Interviewer: The target is a GyrI-like domain-containing protein from Lactococcus, possibly just one domain of it: MNYTITHIPEDYKMTAFGITFEDFNDWAGNAQKTAQLKQSIIENGALAELAKKSDGQIYQINYATEAGARRGFGVMGSFSEVANTDVFEFLAGDYLVFEMTGDDKNTLADQLTGYVFGQALSEISEWQYIGPSNATAVTENPNGTFTATMTLRAQKVEA

The starting design is a 63-residue minibinder: MKVSFEGDILTVEFEVKDPNGDEDTLTFTIRYPSKDPAHIRVVLINLLDAAPEKERFRRLLEQ

Co-folded model of the target and the binder:
């Protein structure tokens, strides 16, 4: 299993539009809600406006709030003035970094998430995922394919 | 869906139907130290992305 470790020395914040997952048995419904959110914030320009406040990189994020767990799309930084967003924190510490290359920019983040949580984490004995939140960026490669990069807070397992 | 812990081992069971329509279960285990309900629900969100691939593999084994 190929992964890297990076150390982030300071807490950092992200700002995201999100939806709350309520019925975890309704896989198609949750996927539809996520796609509808993404389509809406792209079509009305809100996601692009949020990206301009930051560095332009959009992340797919699974995150905890006081009200529960959400999936959304957002950016690095704290922009509490932006309506209908959550601002939340990632803690300083060690992070696992996973990558996956593919042809479909719309599903690659989901594919990587599924691989990481469905298989890769169980194969890594040296590091324990501690969460609670994670973020995945999808970038276009020069050849027209895409790379998804997912970061996950982790702790080294003591011997 | 059922969620349980033994120590730091989180087990999540998703209820599914096999190709014949009978009830079955997809099971995931992950080492996870937090017992905070919000943190666990984020793990569930992530495991939902894994469920389609595990369900596809299970169907192949039943052929």
């Amino acid at each position: 299993m190929n992964y890297t470790i990076t150390h982030i020395p300071e807490d950092y914040k992200m700002t995201a539009f999100g939806i709350t997952f309520e019925d975890f048995n309704d896989w198609a419904g949750n996927a539809q809600k996520t796609a509808q959110l993404k389509q809406s914030i792209i079509e009305n320009g809100a996601l692009a406006e949020l990206a301009k406040k930051s560095d332009g990189q959009i992340y797919q994020i699974n995150y905890a709030t006081e009200a529960g767990a959400r999936r959304g799309f957002g950016v690095m930084g704290s922009f509490s003035e932006v309506a209908n967003t959550d601002v939340f924190e990632f803690l300083a510490g060690d992070y696992l970094v996973f990558e996956m290359t593919g042809d479909d920019k719309n599903t690659l983040a989901d594919q990587l998430t599924g691989y990481v949580f469905g298989q890769a984490l169980s194969e890594i004995s040296e590091w324990q995922y501690i969460g609670p939140s994670n973020a995945t960026a999808v970038t276009e490669n020069p050849n027209g394919t895409f790379t998804a990069t997912m970061t996950l807070r982790a702790q080294k397992v003591e011997a | 869906m059922k969620v349980s812990f033994e120590g730091d081992i989180l087990t999540v069971e998703f209820e599914v139907k096999d190709p014949n329509g009978d009830e079955d279960t997809l099971t995931f285990t992950i080492r996870y130290p937090s017992k905070d309900p919000a943190h666990i629900r984020v793990v569930l969100i992530n495991l939902l992305d894994a469920a389609p691939e595990k369900e596809r593999f299970r169907r192949l084994l039943e052929q």

Where does it sit?

Designer: Its helix lies across a site lined by target Phe21, Phe24, Trp27 and Phe117, while a strand and loop meet target Gln128 to Ile130. All structures and binding effects here are computed, not measured.

Interviewer: What do the helix substitutions R41P and V43R do?

Designer: Predicted affinity decreases sharply. Binder Arg41 originally rests against target Phe24, and Val43 grazes target Tyr129, but this candidate has no reliable placement. Proline may disrupt the helix, though either substitution could be responsible.

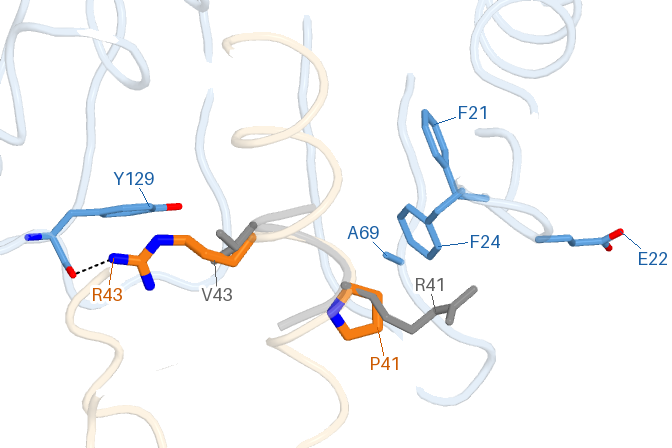
R41P and V43R near target Phe24 and Tyr129, with old side chains gray, new ones orange and target residues blue. The close-ups each come from a single predicted structure, whose polar contacts are dashed; some don't hold up in repeat predictions, and the text doesn't count them.

Interviewer: And F14M, in the second strand?

Designer: Predicted binding is about the same. Methionine gives up the phenylalanine's contact with target Trp27, suggesting that this aromatic pairing is dispensable. The starting design remains the current lead.

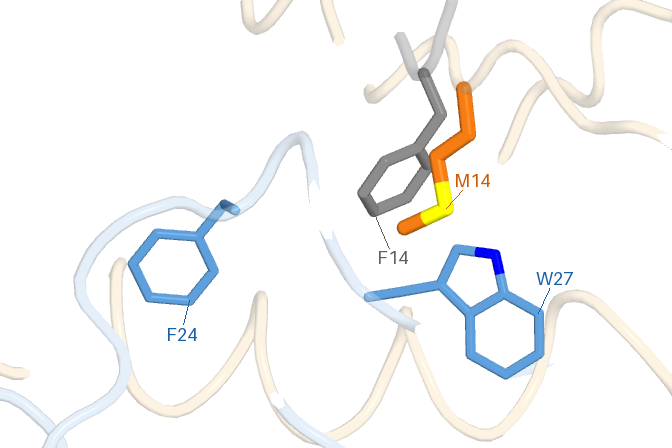
F14M beside target Phe24 and Trp27.

Interviewer: What about V16L in that strand, with I45Y in the helix?

Designer: Predicted binding is weaker. In the current lead, Val16 touches target Trp27, and Ile45 nestles among target Phe21, Phe24, Asn62 and Ala69 to Arg71. Tyrosine may be too bulky there, but the new pose is too uncertain to tell.

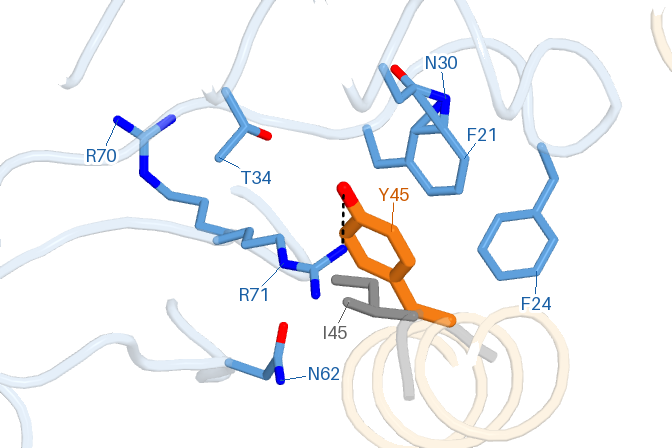
I45Y among target Phe21, Phe24, Asn62 and Arg71.

Interviewer: How does V42W fare?

Designer: It scores far below the current lead. This helix valine fits against target Asn62, Tyr63, Ala64 and Ala69. With tryptophan no convincing arrangement emerges, plausibly because its rigid rings need too much room.

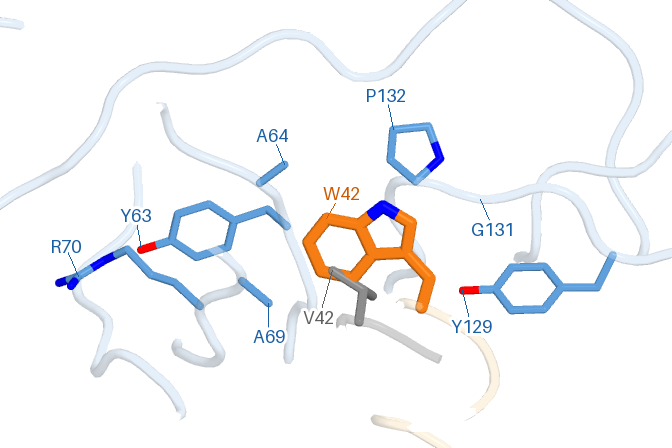
V42W near target Tyr63, Ala64 and Ala69.

Interviewer: And A51V, farther along the helix?

Designer: Predicted affinity increases, and this candidate becomes the current lead. Both side chains touch target Trp27, but valine's extra methyl groups probably cover more of the greasy indole ring.

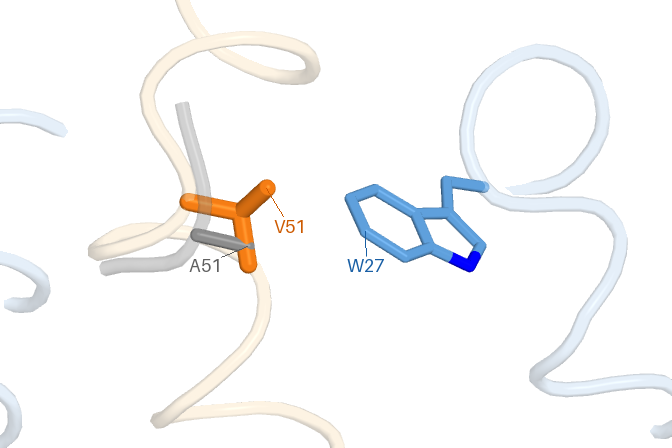
A51V beside target Trp27.

Interviewer: What happens with R58K, toward the helix's end?

Designer: Predicted affinity holds steady. The positive charge is preserved, and neither side chain consistently reaches the target.

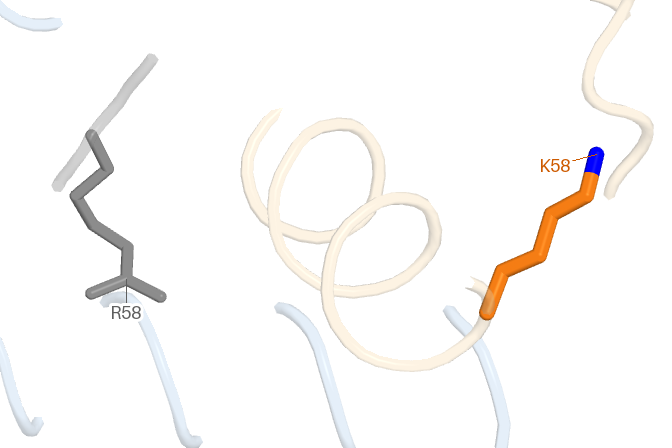
R58K, with the old binder overlaid on the new pose and no target residue close enough to draw.

Interviewer: Suppose the helix takes H39Q and I45Q?

Designer: Predicted affinity decreases. Binder position 39 still touches target Pro132, but Gln45 keeps only target Phe21 from isoleucine's broad set of neighbors. A polar amide may suit that spot poorly, although its effect isn't isolated.

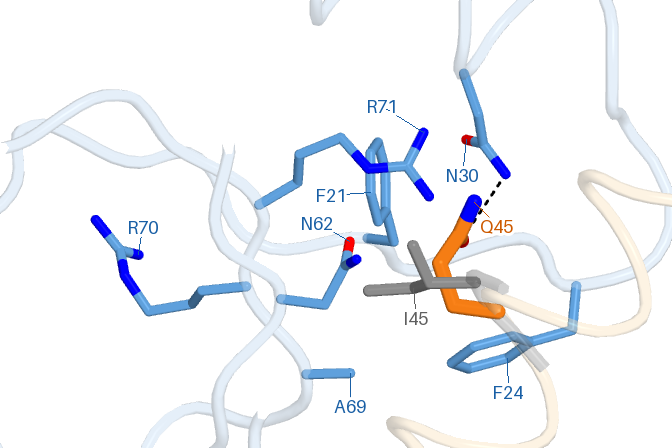
I45Q among target Phe21, Phe24 and Ala69.

Interviewer: How about E15D in the second strand and A50Q in the helix?

Designer: The candidate scores level with the current lead. Binder position 15 has no lasting contact either way. Gln50 keeps alanine's contact with target Gly114 and reaches target Gly118, which binder Phe28 leaves, so gains and losses may cancel.

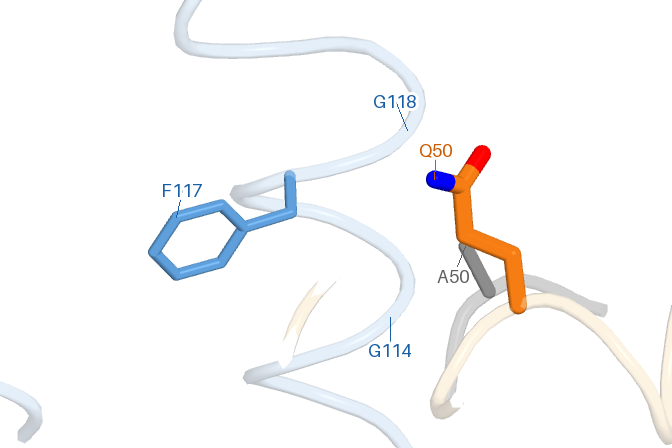
A50Q near target Gly114, Phe117 and Gly118.

Interviewer: And the helix pair N46I and E62S?

Designer: Predicted binding is much weaker. Binder Asn46 hydrogen-bonds to target Asn62 and Asn134; isoleucine stays against target Thr113 and Phe117 but cannot make those bonds. Binder position 62 sits off the interface, making N46I the likelier cause.

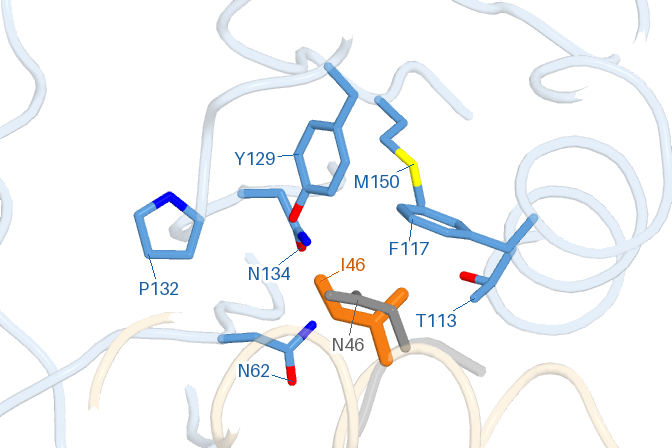
N46I among target Asn62, Phe117 and Asn134.

Interviewer: What about D8E, in a loop, with A50F?

Designer: Predicted affinity decreases steeply. Either acid only brushes target Gln128, while binder Phe50 touches target Gly114 and Gly118. Glutamine does too, so contacts alone don't explain this; a rigid ring may crowd the target helix.

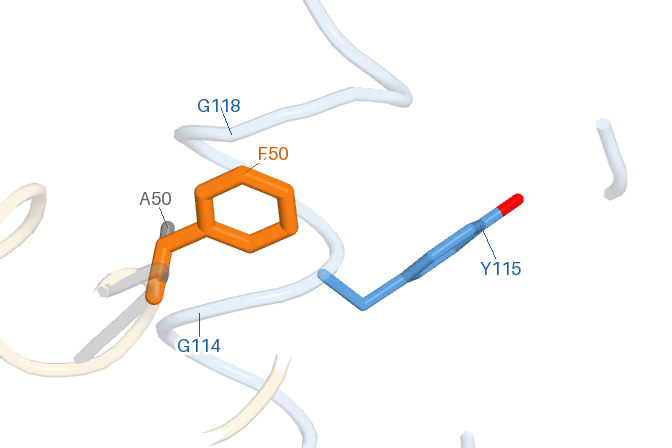
A50F near target Gly114, Tyr115 and Gly118.

Interviewer: What comes of I45M and L48Q, a helical turn apart?

Designer: Predicted binding is stronger, and both substitutions join Val51 in the current lead. Flexible, nonpolar Met45 keeps most of isoleucine's contacts. Binder Gln48, like leucine, lies against target Phe21, Phe24 and Trp27, but adds hydrogen bonds to the target's Asn30 and Phe24 backbone. These may help, though neither substitution can be credited alone.

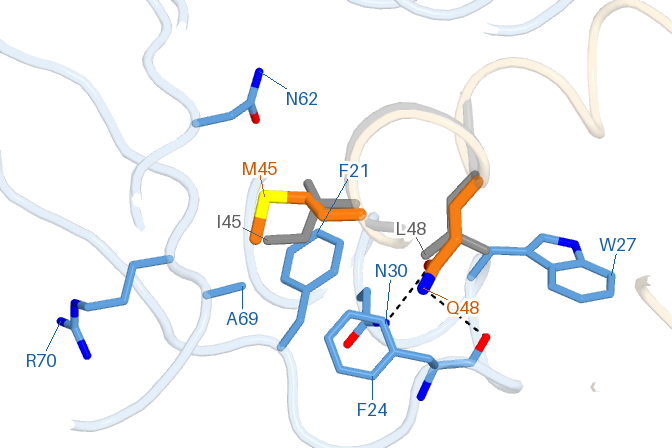
I45M and L48Q near target Phe21, Phe24, Trp27 and Asn30.

Interviewer: And A50L by itself?

Designer: It scores below the current lead. Leucine still meets target Gly114, but binder Phe28 loses target Gly118, and binder Asn46 loses target Asn62. Glycine allows helices to approach closely, and a branched side chain may wedge them apart.

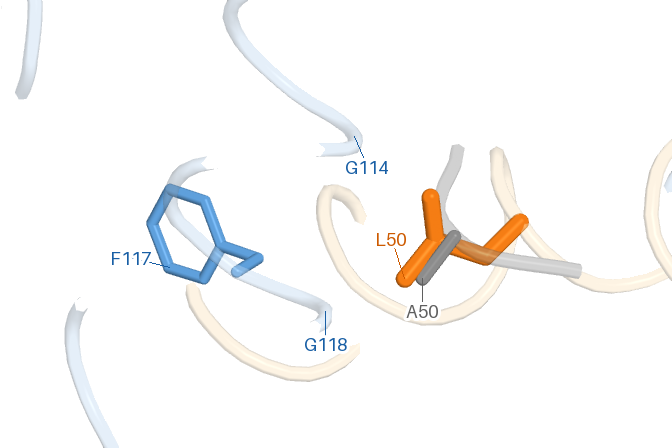
A50L beside target Gly114, Phe117 and Gly118.

Interviewer: What do L44Q and N46Q do, mid-helix?

Designer: Predicted affinity decreases. Binder position 44 stays on target Phe24. Gln46 still hydrogen-bonds to target Asn134 but trades the bond to target Asn62 for one to Tyr129, while binder Tyr32 loses its bond to the target's Ile130 backbone. The longer amide may shift the fit, though L44Q could contribute.

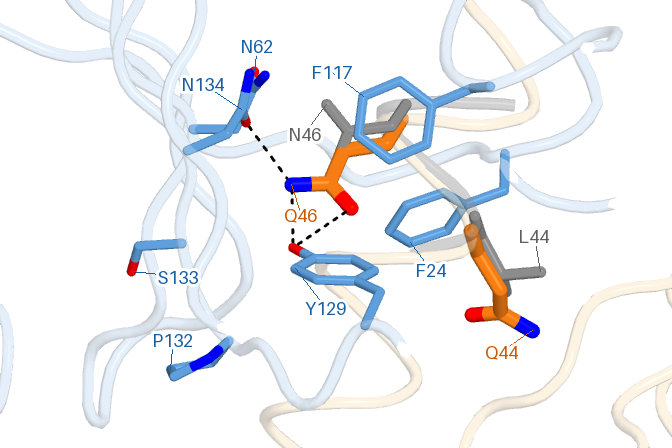
N46Q and L44Q near target Phe24, Tyr129 and Asn134.

Interviewer: And S34H, in the loop before the helix?

Designer: Predicted binding is essentially unchanged, so serine stays. Unlike serine, histidine touches target Ile130 and hydrogen-bonds to its backbone. That bond may merely replace one with water.

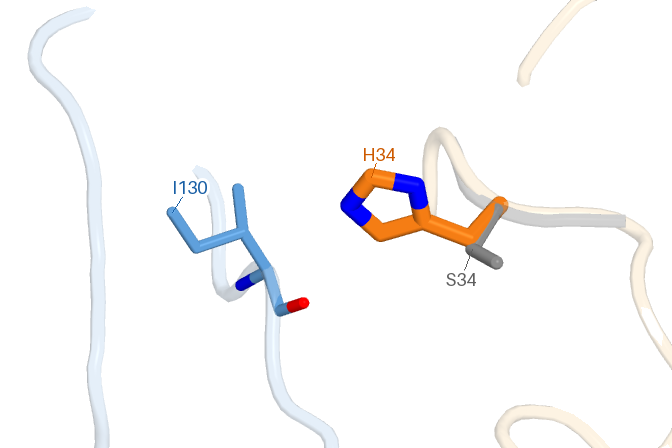
S34H beside target Ile130.

Interviewer: What about N46G?

Designer: It scores about even with the current lead, which keeps asparagine. Glycine loses the side-chain hydrogen bonds and only skims the target, while binder Val43 gains target Phe117 and the binder's Met45 backbone bonds to target Arg71. Asparagine's bonds therefore look dispensable, and isoleucine and glutamine may instead be the wrong shape.

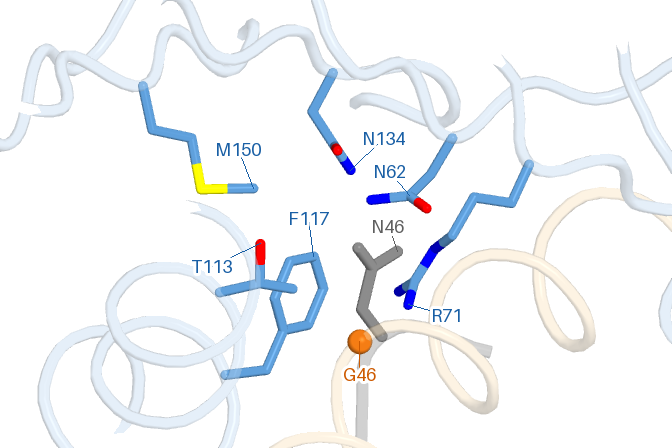
N46G among target Asn62, Arg71, Phe117 and Asn134.

Interviewer: How do E15K and the helix substitution L47P fare?

Designer: Predicted binding is far weaker. Binder Glu15 only grazes target Trp27, whereas Leu47 leans on target Phe117. The candidate cannot be placed with confidence; proline, lacking a backbone amide hydrogen, may break the helix.

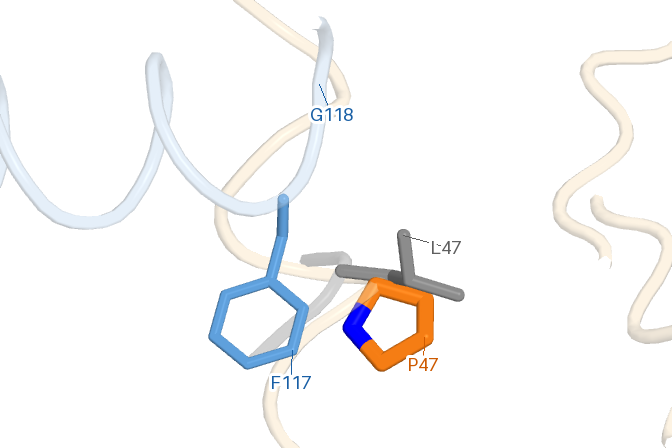
L47P near target Phe117 and Gly118.

Interviewer: And Q48A with K54H, both in the helix?

Designer: Predicted affinity hardly moves, and neither is kept. Binder position 54 has no stable contact either way. Ala48 loses glutamine's hydrogen bonds and most of its packing, but binder Met45 gains target Phe24 and binder Pro52 gains target Trp27, perhaps compensating.

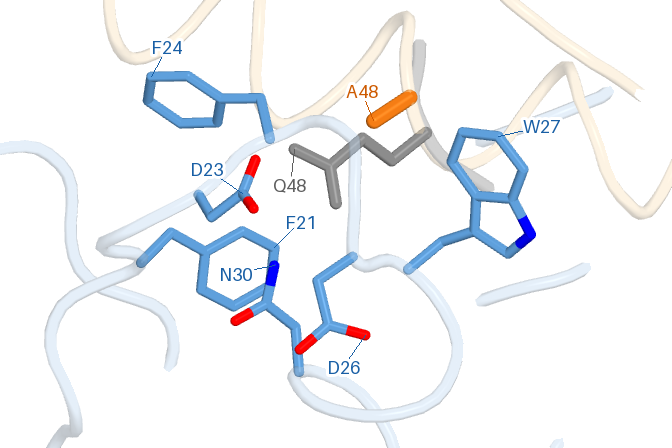
Q48A near target Phe24, Trp27 and Asn30.

Interviewer: What about V42Q with Q48S?

Designer: This candidate scores above the current lead and replaces it. Binder Gln42 keeps valine's contacts with target Tyr63, Ala64 and Pro132, leaves Asn62 and Ala69, and hydrogen-bonds to target Tyr129. Binder Ser48 touches less than glutamine but preserves the bond to the target's Phe24 backbone. Well-placed polar groups may explain the gain, though their shares are unknown.

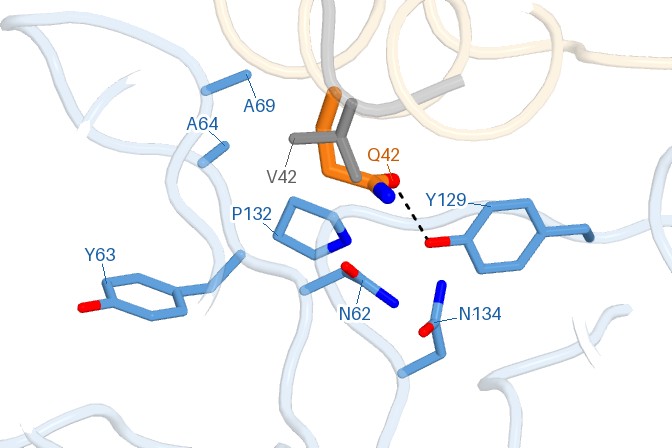
V42Q among target Tyr63, Ala64, Tyr129 and Pro132.

Interviewer: And P33A, in the loop, with A50W?

Designer: Predicted affinity decreases greatly. Binder Ala33 retains target Gln128 and Ile130 and adds a backbone hydrogen bond with target Tyr129. Binder Trp50 keeps target Gly114 but loses Phe117, and binder Met45 leaves target Arg71. Crowding at position 50 is again plausible, though removing proline could also matter.

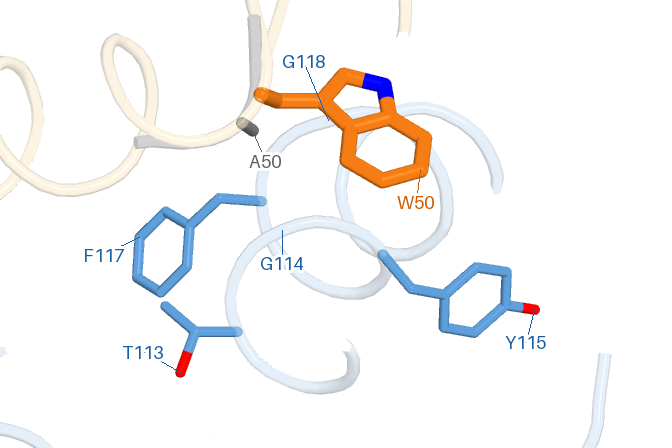
A50W near target Gly114, Phe117 and Gly118.

Interviewer: Which design comes out best overall?

Designer: The one carrying V42Q, I45M, L48S and A51V. It scores far above the start, with a confidently predicted interface: MKVSFEGDILTVEFEVKDPNGDEDTLTFTIRYPSKDPAHIRQVLMNLSDAVPEKERFRRLLEQ

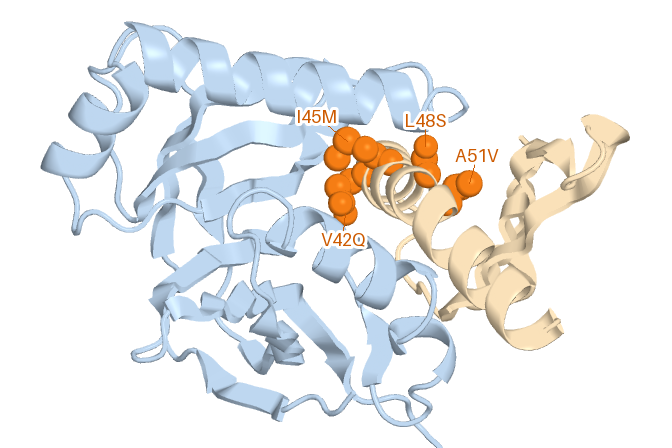
The final complex, with the target pale blue, the binder pale orange and side chains that differ from the start as orange spheres.

Interviewer: So what does this target want from a binder?

Designer: The predictions favor an unbroken helix, supported by binder residues 30 to 33 alongside. On that helix, they favor valine at 51 against target Trp27, the only gain traced to a single substitution, and a nonpolar chain such as methionine at 45 beside target Phe21. Glutamine at 42 and serine at 48 suit the site together, bonding to the target's Tyr129 and Phe24 backbone. Binder Leu47 covers target Phe117, and binder Asp49 forms a salt bridge with target Arg71, though its importance is untested.

They also favor keeping binder position 46 as asparagine or glycine, and 50 as alanine facing target Gly114, with glutamine tolerated. They disfavor tryptophan at 42 and bulky hydrophobic residues at 50. On the less certain evidence of paired substitutions, they also disfavor tyrosine or glutamine at 45, isoleucine or glutamine at 46, and new prolines in the helix.